The binder covers a largely acidic surface on a RimI-like acetylase from Cytophagales, running from a helical stretch across the end of a pair of strands to a neighboring loop with an exposed leucine. Nothing here has been measured: the structures and the effects on binding all come from computer prediction.

Target sequence: MENNLQIIEYQPLYKDDFKRINVEWIETYFKIEPHDLEQLEAPEDIINGGGQIFLAKLGDEIVGTSALIHDGDGVYELAKMGVTPKAQGLGLGKKLCVKTIEEAKVRKAKSLYLVSNRSLTPAITMYSSIGFVEVPLKSNLYERGNIKMEYPI

Starting 68-residue minibinder: MVTPEDMARAARLIEEALDRGDPQRALEVLVEFKRQVERDPGNLPAQQTAARLKARIRRYLKAHGLIQ

The two are predicted to dock like this:
Amino acid sequence: MENNLQIIEYQPLYKDDFKRINVEWIETYFKIEPHDLEQLEAPEDIINGGGQIFLAKLGDEIVGTSALIHDGDGVYELAKMGVTPKAQGLGLGKKLCVKTIEEAKVRKAKSLYLVSNRSLTPAITMYSSIGFVEVPLKSNLYERGNIKMEYPI
Amino acid sequence: MVTPEDMARAARLIEEALDRGDPQRALEVLVEFKRQVERDPGNLPAQQTAARLKARIRRYLKAHGLIQ
Repeated sequence: MENNLQIIEYQPLYKDDFKRINVEWIETYFKIEPHDLEQLEAPEDIINGGGQIFLAKLGDEIVGTSALIHDGDGVYELAKMGVTPKAQGLGLGKKLCVKTIEEAKVRKAKSLYLVSNRSLTPAITMYSSIGFVEVPLKSNLYERGNIKMEYPI
Repeated sequence: MVTPEDMARAARLIEEALDRGDPQRALEVLVEFKRQVERDPGNLPAQQTAARLKARIRRYLKAHGLIQ
């Protein structure tokens, strides 16, 4: 495995990469929703709201993303997880997810959850293997969202 | 150039969408308005309006359990 893989924090120069990587998987499987655009077009709002964005950098290229979004009152959401097709199979999704969980712990999160779609079997399997557990989905801002999982923080 | 009329229209459309329980439409309006504001750099009233409208939508989402 190449030694040139880094997990880094978001910087404004990577704004277009953050949007591109997430639009790619969302449009492959679903449709871009208004909440997606609001987040993807203003990633600084995630940072300023008490969250963080992590990027996987392979050489000079951004090949993966993950966001930790602060919903308020110590409730955090893992969202906007994506890895480009050419970088899949290298365990980057797990590395990004673990980094995001570690950041939630550093920030003393009271809860950490995600909302996904059951058809994304590799992602759901990965989240389960890391320790996320399915919980009831009470509300559904995303049309594509049909499974909620929580990490026991 | 984003005008006071543009700001009032965005606010009205967002409130109308929220009043009928359509936060997806409210978010669409916000995204389109923020794109207009981006094309009009230095327009502080427009930037402040975008921030207020985002906060208004976020309060609705939290009150209805759609986020957190």

Each round mutates the working design, the best binder so far, and is judged against it.

What does Q24→E + L27→M do? In the binder's second helix, Q24 rests on the target's P34 and hydrogen-bonds to its L141 backbone, while L27 lies against its H35. Predicted affinity falls sharply, and the binder can no longer be placed reliably. Adding negative charge near an acidic surface may hurt, but the methionine could equally be responsible.

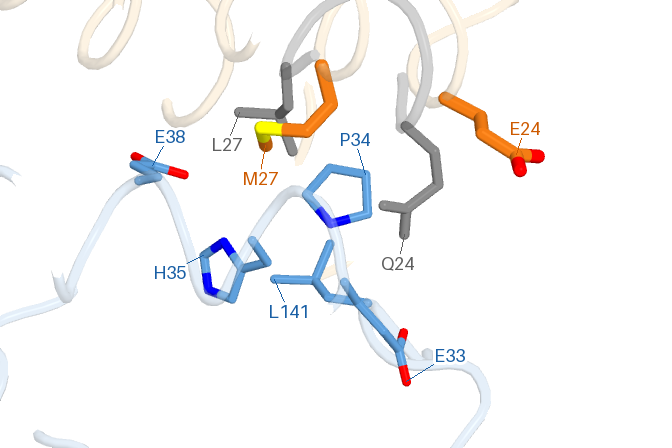
Q24→E and L27→M near the target's P34, H35 and L141, with old side chains gray, new ones orange and target residues blue. Here and below, any dashes link polar atoms that lie close in one sampled model; the text counts only contacts that most of the models share.

How does E28→R + L61→R fare, given that E28 contacts the target's P34 and L61, in the third helix, contacts its L141? There is a large fall in predicted affinity, with no dependable pose. Both partners are nonpolar and may suit arginine poorly, though the two effects cannot be separated.

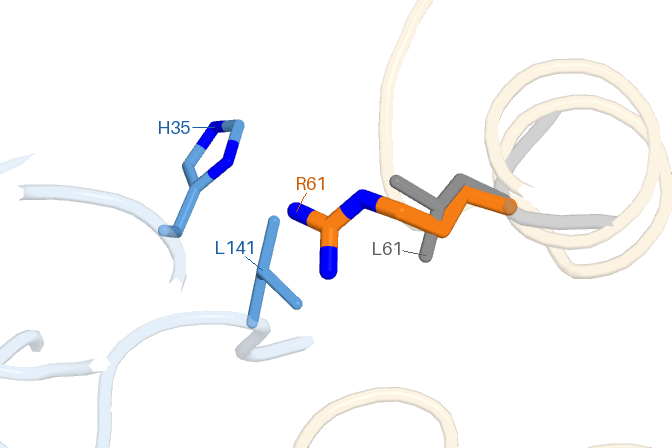
L61→R beside the target's H35 and L141, overlaid on the earlier pose.

What comes of V31→I, where the valine sits against the target's L37 and E38? Predicted affinity falls, and the binder's placement becomes uncertain. Isoleucine is just one methylene larger, which suggests a closely fitted site.

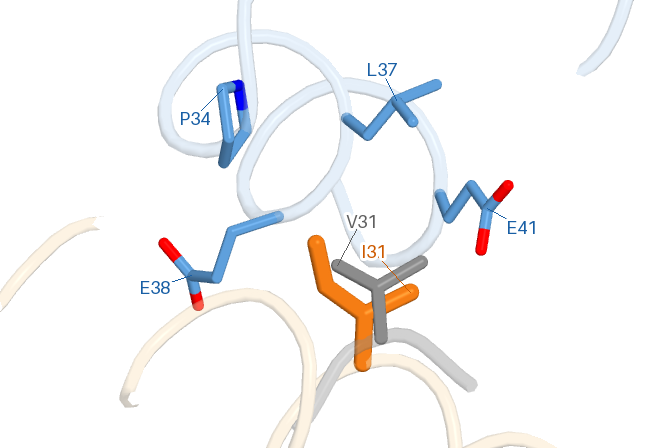
V31→I among the target's P34, L37, E38 and E41.

What about K54→R + I67→Q? The third helix's K54 forms salt bridges with the target's E38 and D45, and I67, in the binder's tail, grazes its L141. The pair sends predicted affinity down steeply, leaving no trustworthy pose. Arginine keeps the charge while glutamine replaces a hydrophobic side chain, so the second is the bigger chemical change, but this round isolates neither.

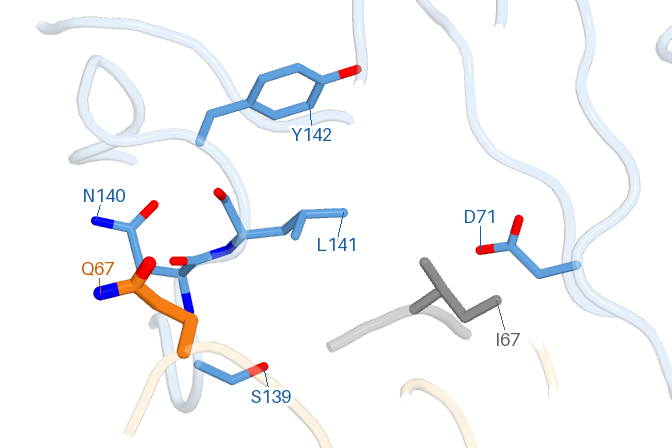
I67→Q near the target's D71 and L141, overlaid on the earlier pose.

How does the binder respond to E28→A, which shortens a side chain lying on the target's P34? Predicted affinity falls, and the docking is unclear. Glutamate's methylene groups may cover the proline ring in a way that alanine cannot.

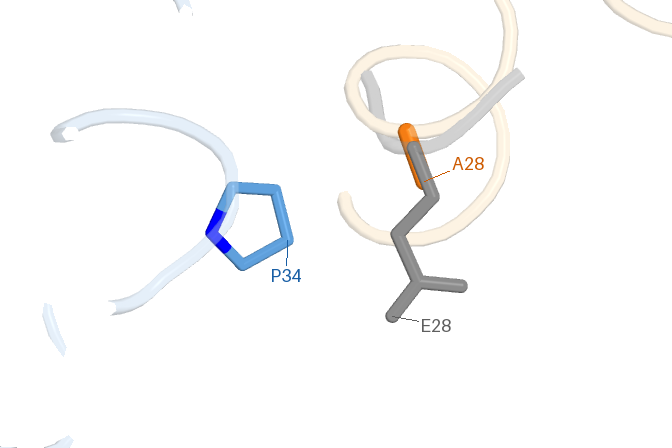
E28→A beside the target's P34.

What follows from Q24→S + R58→K? Q24 contacts the target's P34 and L141, and the third helix's R58 hydrogen-bonds to its D71 backbone. Predicted affinity falls a long way, and no convincing complex emerges. Lysine offers fewer hydrogen-bonding options than arginine and serine has little reach, so either might contribute.

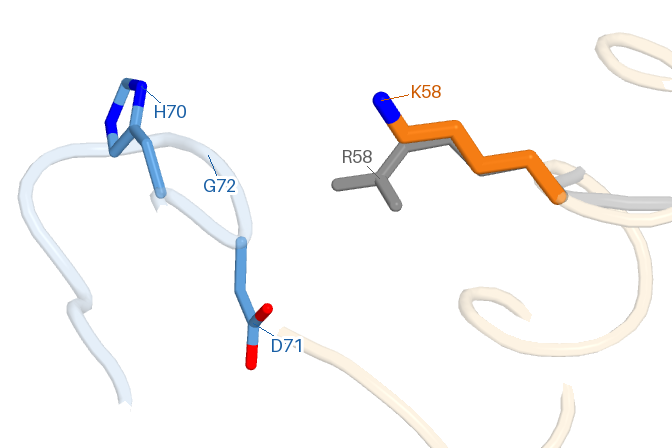
R58→K near the target's H70, D71 and G72, overlaid on the earlier pose.

What is the effect of Q68→A, at the final residue, which leans on the target's V75? Predicted affinity holds about level. Alanine still meets V75 and also touches the target's Y113, so the glutamine amide seems dispensable here. The working design keeps Q68.

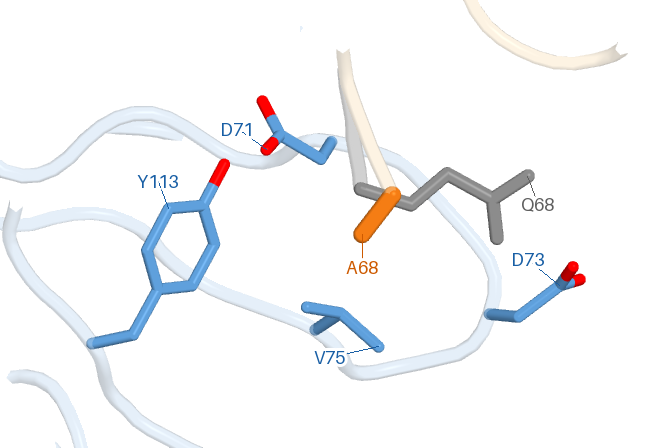
Q68→A near the target's V75 and Y113.

How does E28→P play out at the second helix's contact with the target's P34? Predicted affinity falls heavily, and the pose is unresolved. Proline has no backbone NH to donate, so it probably distorts the helix as well as removing glutamate's contact.

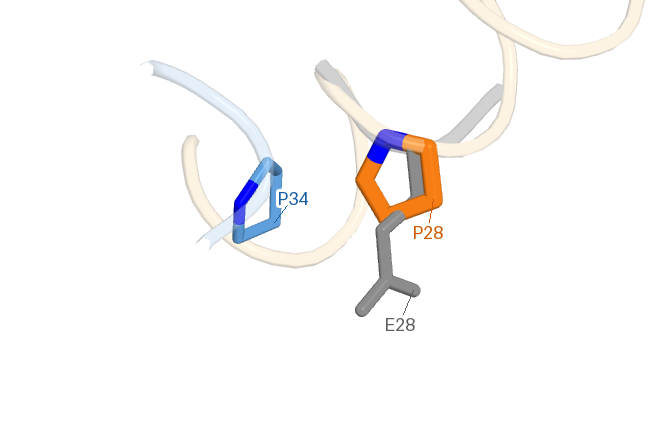
E28→P beside the target's P34, overlaid on the earlier pose.

And E28→P + V31→A, which alters the residues on the target's P34 and on its L37 and E38? Again the fall in predicted affinity is large and the placement doubtful. Since the proline does this alone, little can be learned about the alanine.

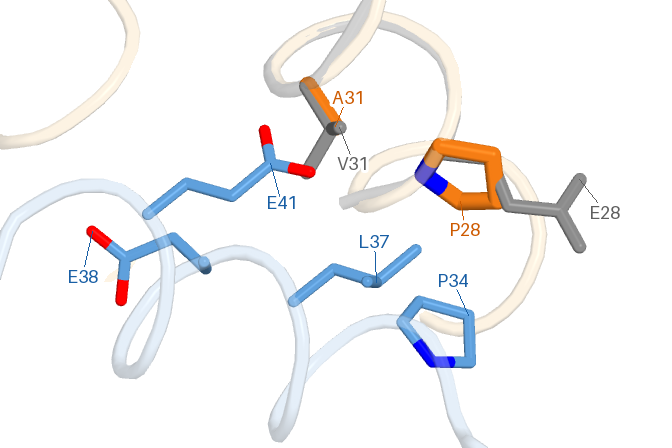
E28→P and V31→A facing the target's P34, L37 and E38, overlaid on the earlier pose.

What happens with L30→K + V31→P, when L30 only brushes the target's E38 and V31 rests on its L37 and E38? Predicted affinity falls far, with no reliable binding arrangement. A mid-helix proline is a plausible cause, although a lysine in place of leucine could also unsettle the fold.

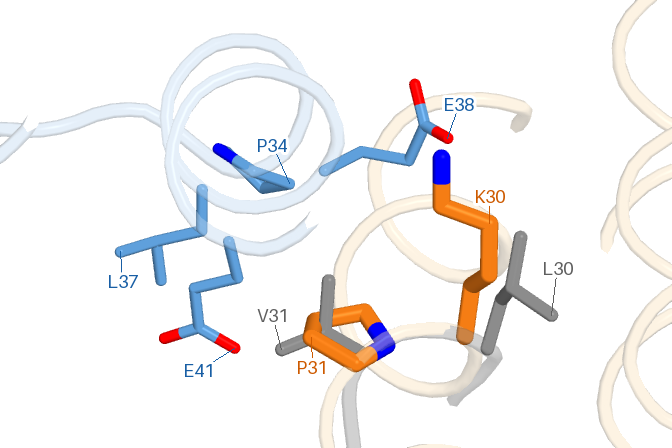
L30→K and V31→P near the target's L37 and E38, overlaid on the earlier pose.

Where does L27→V + R35→Q lead? L27 contacts the target's H35, and R35, farther along the same helix, forms a salt bridge with its E41. A steep fall in predicted affinity follows, and the binder finds no settled position. Valine shortens a hydrophobic contact and glutamine removes a charge pair, and either loss could matter.

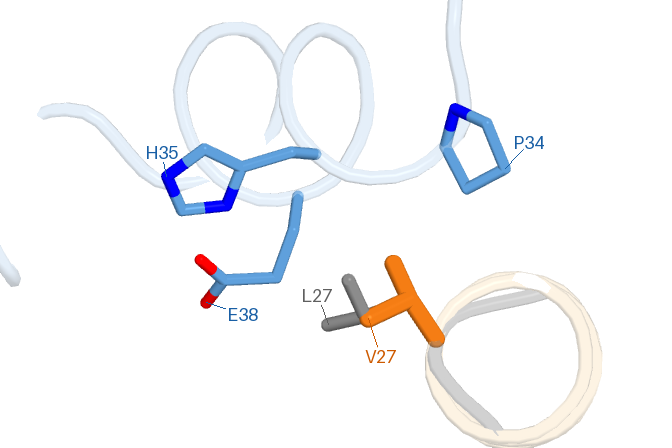
L27→V near the target's P34, H35 and E38, overlaid on the earlier pose.

What does I67→V do to a tail that only skims the target's L141 at this position? Predicted affinity falls sharply, and the pose becomes unreliable. So faint a contact does not explain the result, though it suggests that changing I67 could also account for the fall with K54→R + I67→Q.

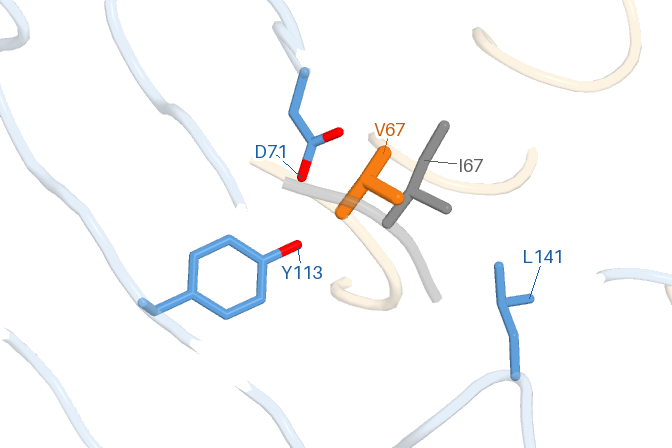
I67→V near the target's D71, Y113 and L141.

How does Q24→N + K62→R turn out? Q24 touches the target's P34 and bonds to its L141 backbone, while K62, in the third helix, hardly reaches its D71 and G72. Predicted affinity rises greatly, and both mutations enter the working design. R62 hydrogen-bonds to the D71 backbone, whereas N24 only brushes P34 and L141. The binder's P23 now meets the target's L141, and its L66 meets the target's S139. The new hydrogen bond may help, as may a closer seating on that loop, but neither mutation can take the credit alone.

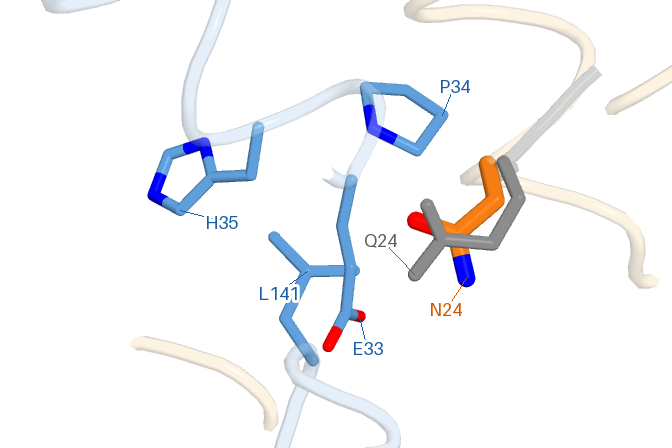
Q24→N near the target's P34, H35 and L141.

What results from K34→R, where the second helix's lysine forms salt bridges with the target's E38 and D45? Predicted affinity rises, and R34 is carried forward. The partners are the same, so the gain may come from arginine's broad guanidinium group engaging the carboxylates more effectively.

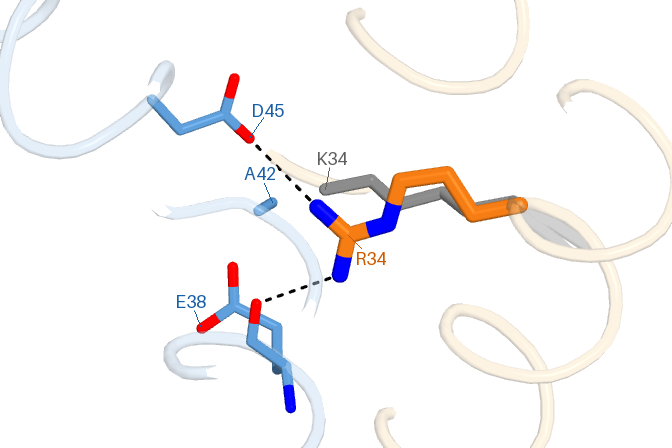
K34→R beside the target's E38, A42 and D45.

And R34→E, at that same bridge to the target's E38 and D45? Predicted affinity falls drastically, and no credible pose remains. Glutamate presumably turns attraction into repulsion, consistent with both lysine and arginine doing better here.

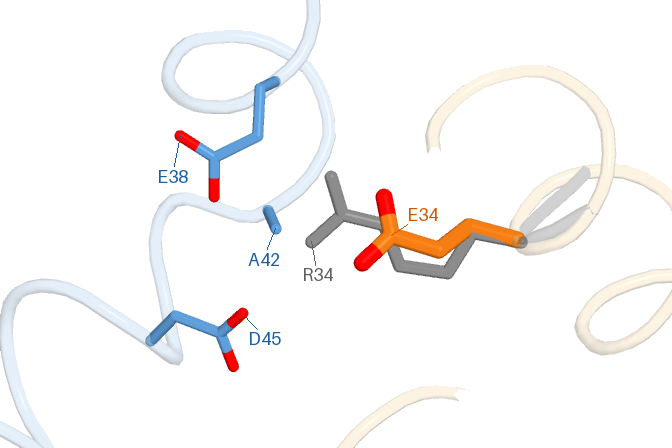
R34→E near the target's E38, A42 and D45, overlaid on the earlier pose.

What about R59→Q, at a third-helix position with no lasting target contact? Predicted affinity is essentially unchanged, and the working design retains R59. Glutamine makes no steady contact either, suggesting that positive charge counts mainly where it has a partner.

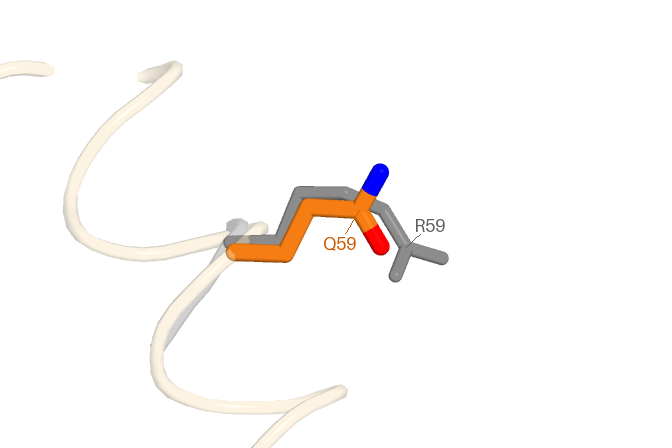
R59→Q, with no target residue close enough to draw.

How does R52→Y fare, at another third-helix position that stays clear of the target? This time predicted affinity falls. Tyrosine also stays clear, and the binder's K54 gains packing against the target's D45. These contacts do not account for the decline.

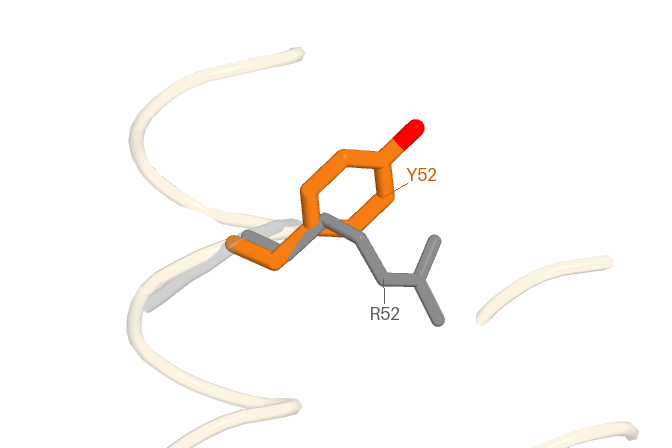
R52→Y, with no target residue near enough to show.

What does K54→R do by itself, where lysine pairs with the target's E38 and D45? Predicted affinity rises, and the working design takes up R54. It keeps both salt bridges and also packs against D45. In the tail, I67 now rests on the target's D71, and the Q68 backbone hydrogen-bonds to its D71 and Y113. Arginine probably fits the acidic pair better. That points to I67→Q as the trouble in the earlier pairing, although the working design has since changed.

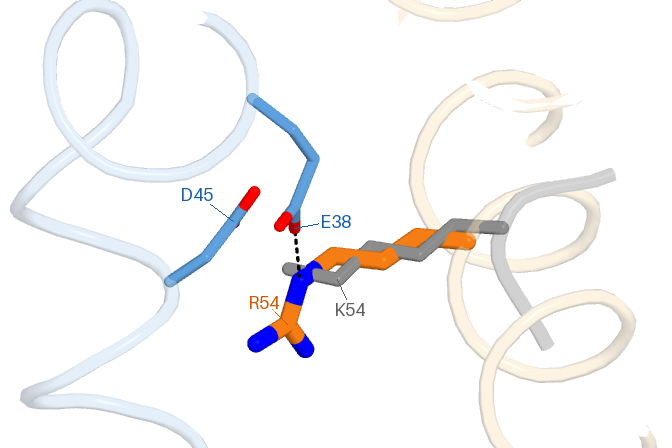
K54→R beside the target's E38 and D45.

What comes of L66→E, where the tail's leucine lies on the target's N140 and L141? Predicted affinity falls. Glutamate still touches L141 and hydrogen-bonds to its backbone, and the binder's Q68 reaches the target's K148, but the packing on N140 is gone. The new bond probably fails to repay the cost of putting a charge against a nonpolar patch.

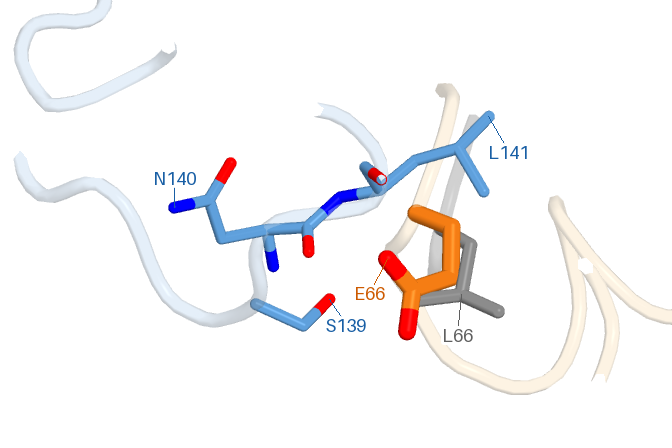
L66→E near the target's S139, N140 and L141.

The best design overall carries Q24→N + K34→R + K54→R + K62→R. Its predicted affinity is far above that of the start, and its interface is modelled with confidence.

Final sequence: MVTPEDMARAARLIEEALDRGDPNRALEVLVEFRRQVERDPGNLPAQQTAARLRARIRRYLRAHGLIQ

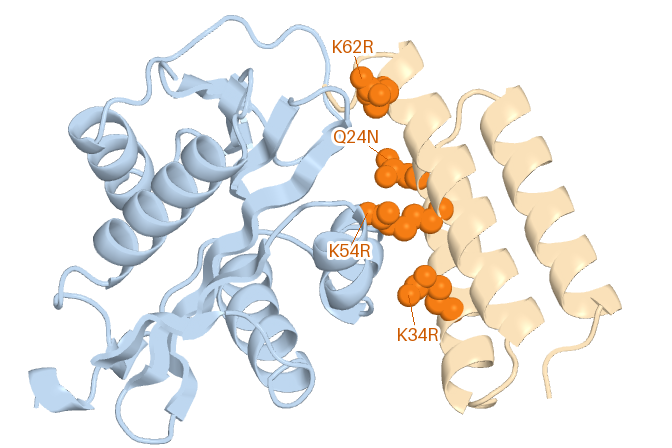
The whole final complex, with the target pale blue, the binder pale orange and side chains that differ from the start as orange spheres.

The predictions favor a binder that meets this target's acidic patches with arginine. Binder positions 34 and 54, facing the target's E38 and D45, each do better with arginine than lysine. In the final model, the binder's R35 pairs with the target's E41, despite lying near its like-charged K19, while R58 and R62 engage the target's H70 to D73 stretch. The gain with R62 is seen only together with N24.

Between the charges, the predictions favor closely fitted packing: the binder's L27, E28 and V31 on the target's P34 to E38 stretch, and its P23, L61 and L66 around the target's L141. Position 67 favors isoleucine, while 59 tolerates glutamine and 68 alanine. The changes to avoid are negative charge at binder positions 34 or 66, proline within the second helix, extra bulk at 31, trimming at 28 or 67, and tyrosine at 52.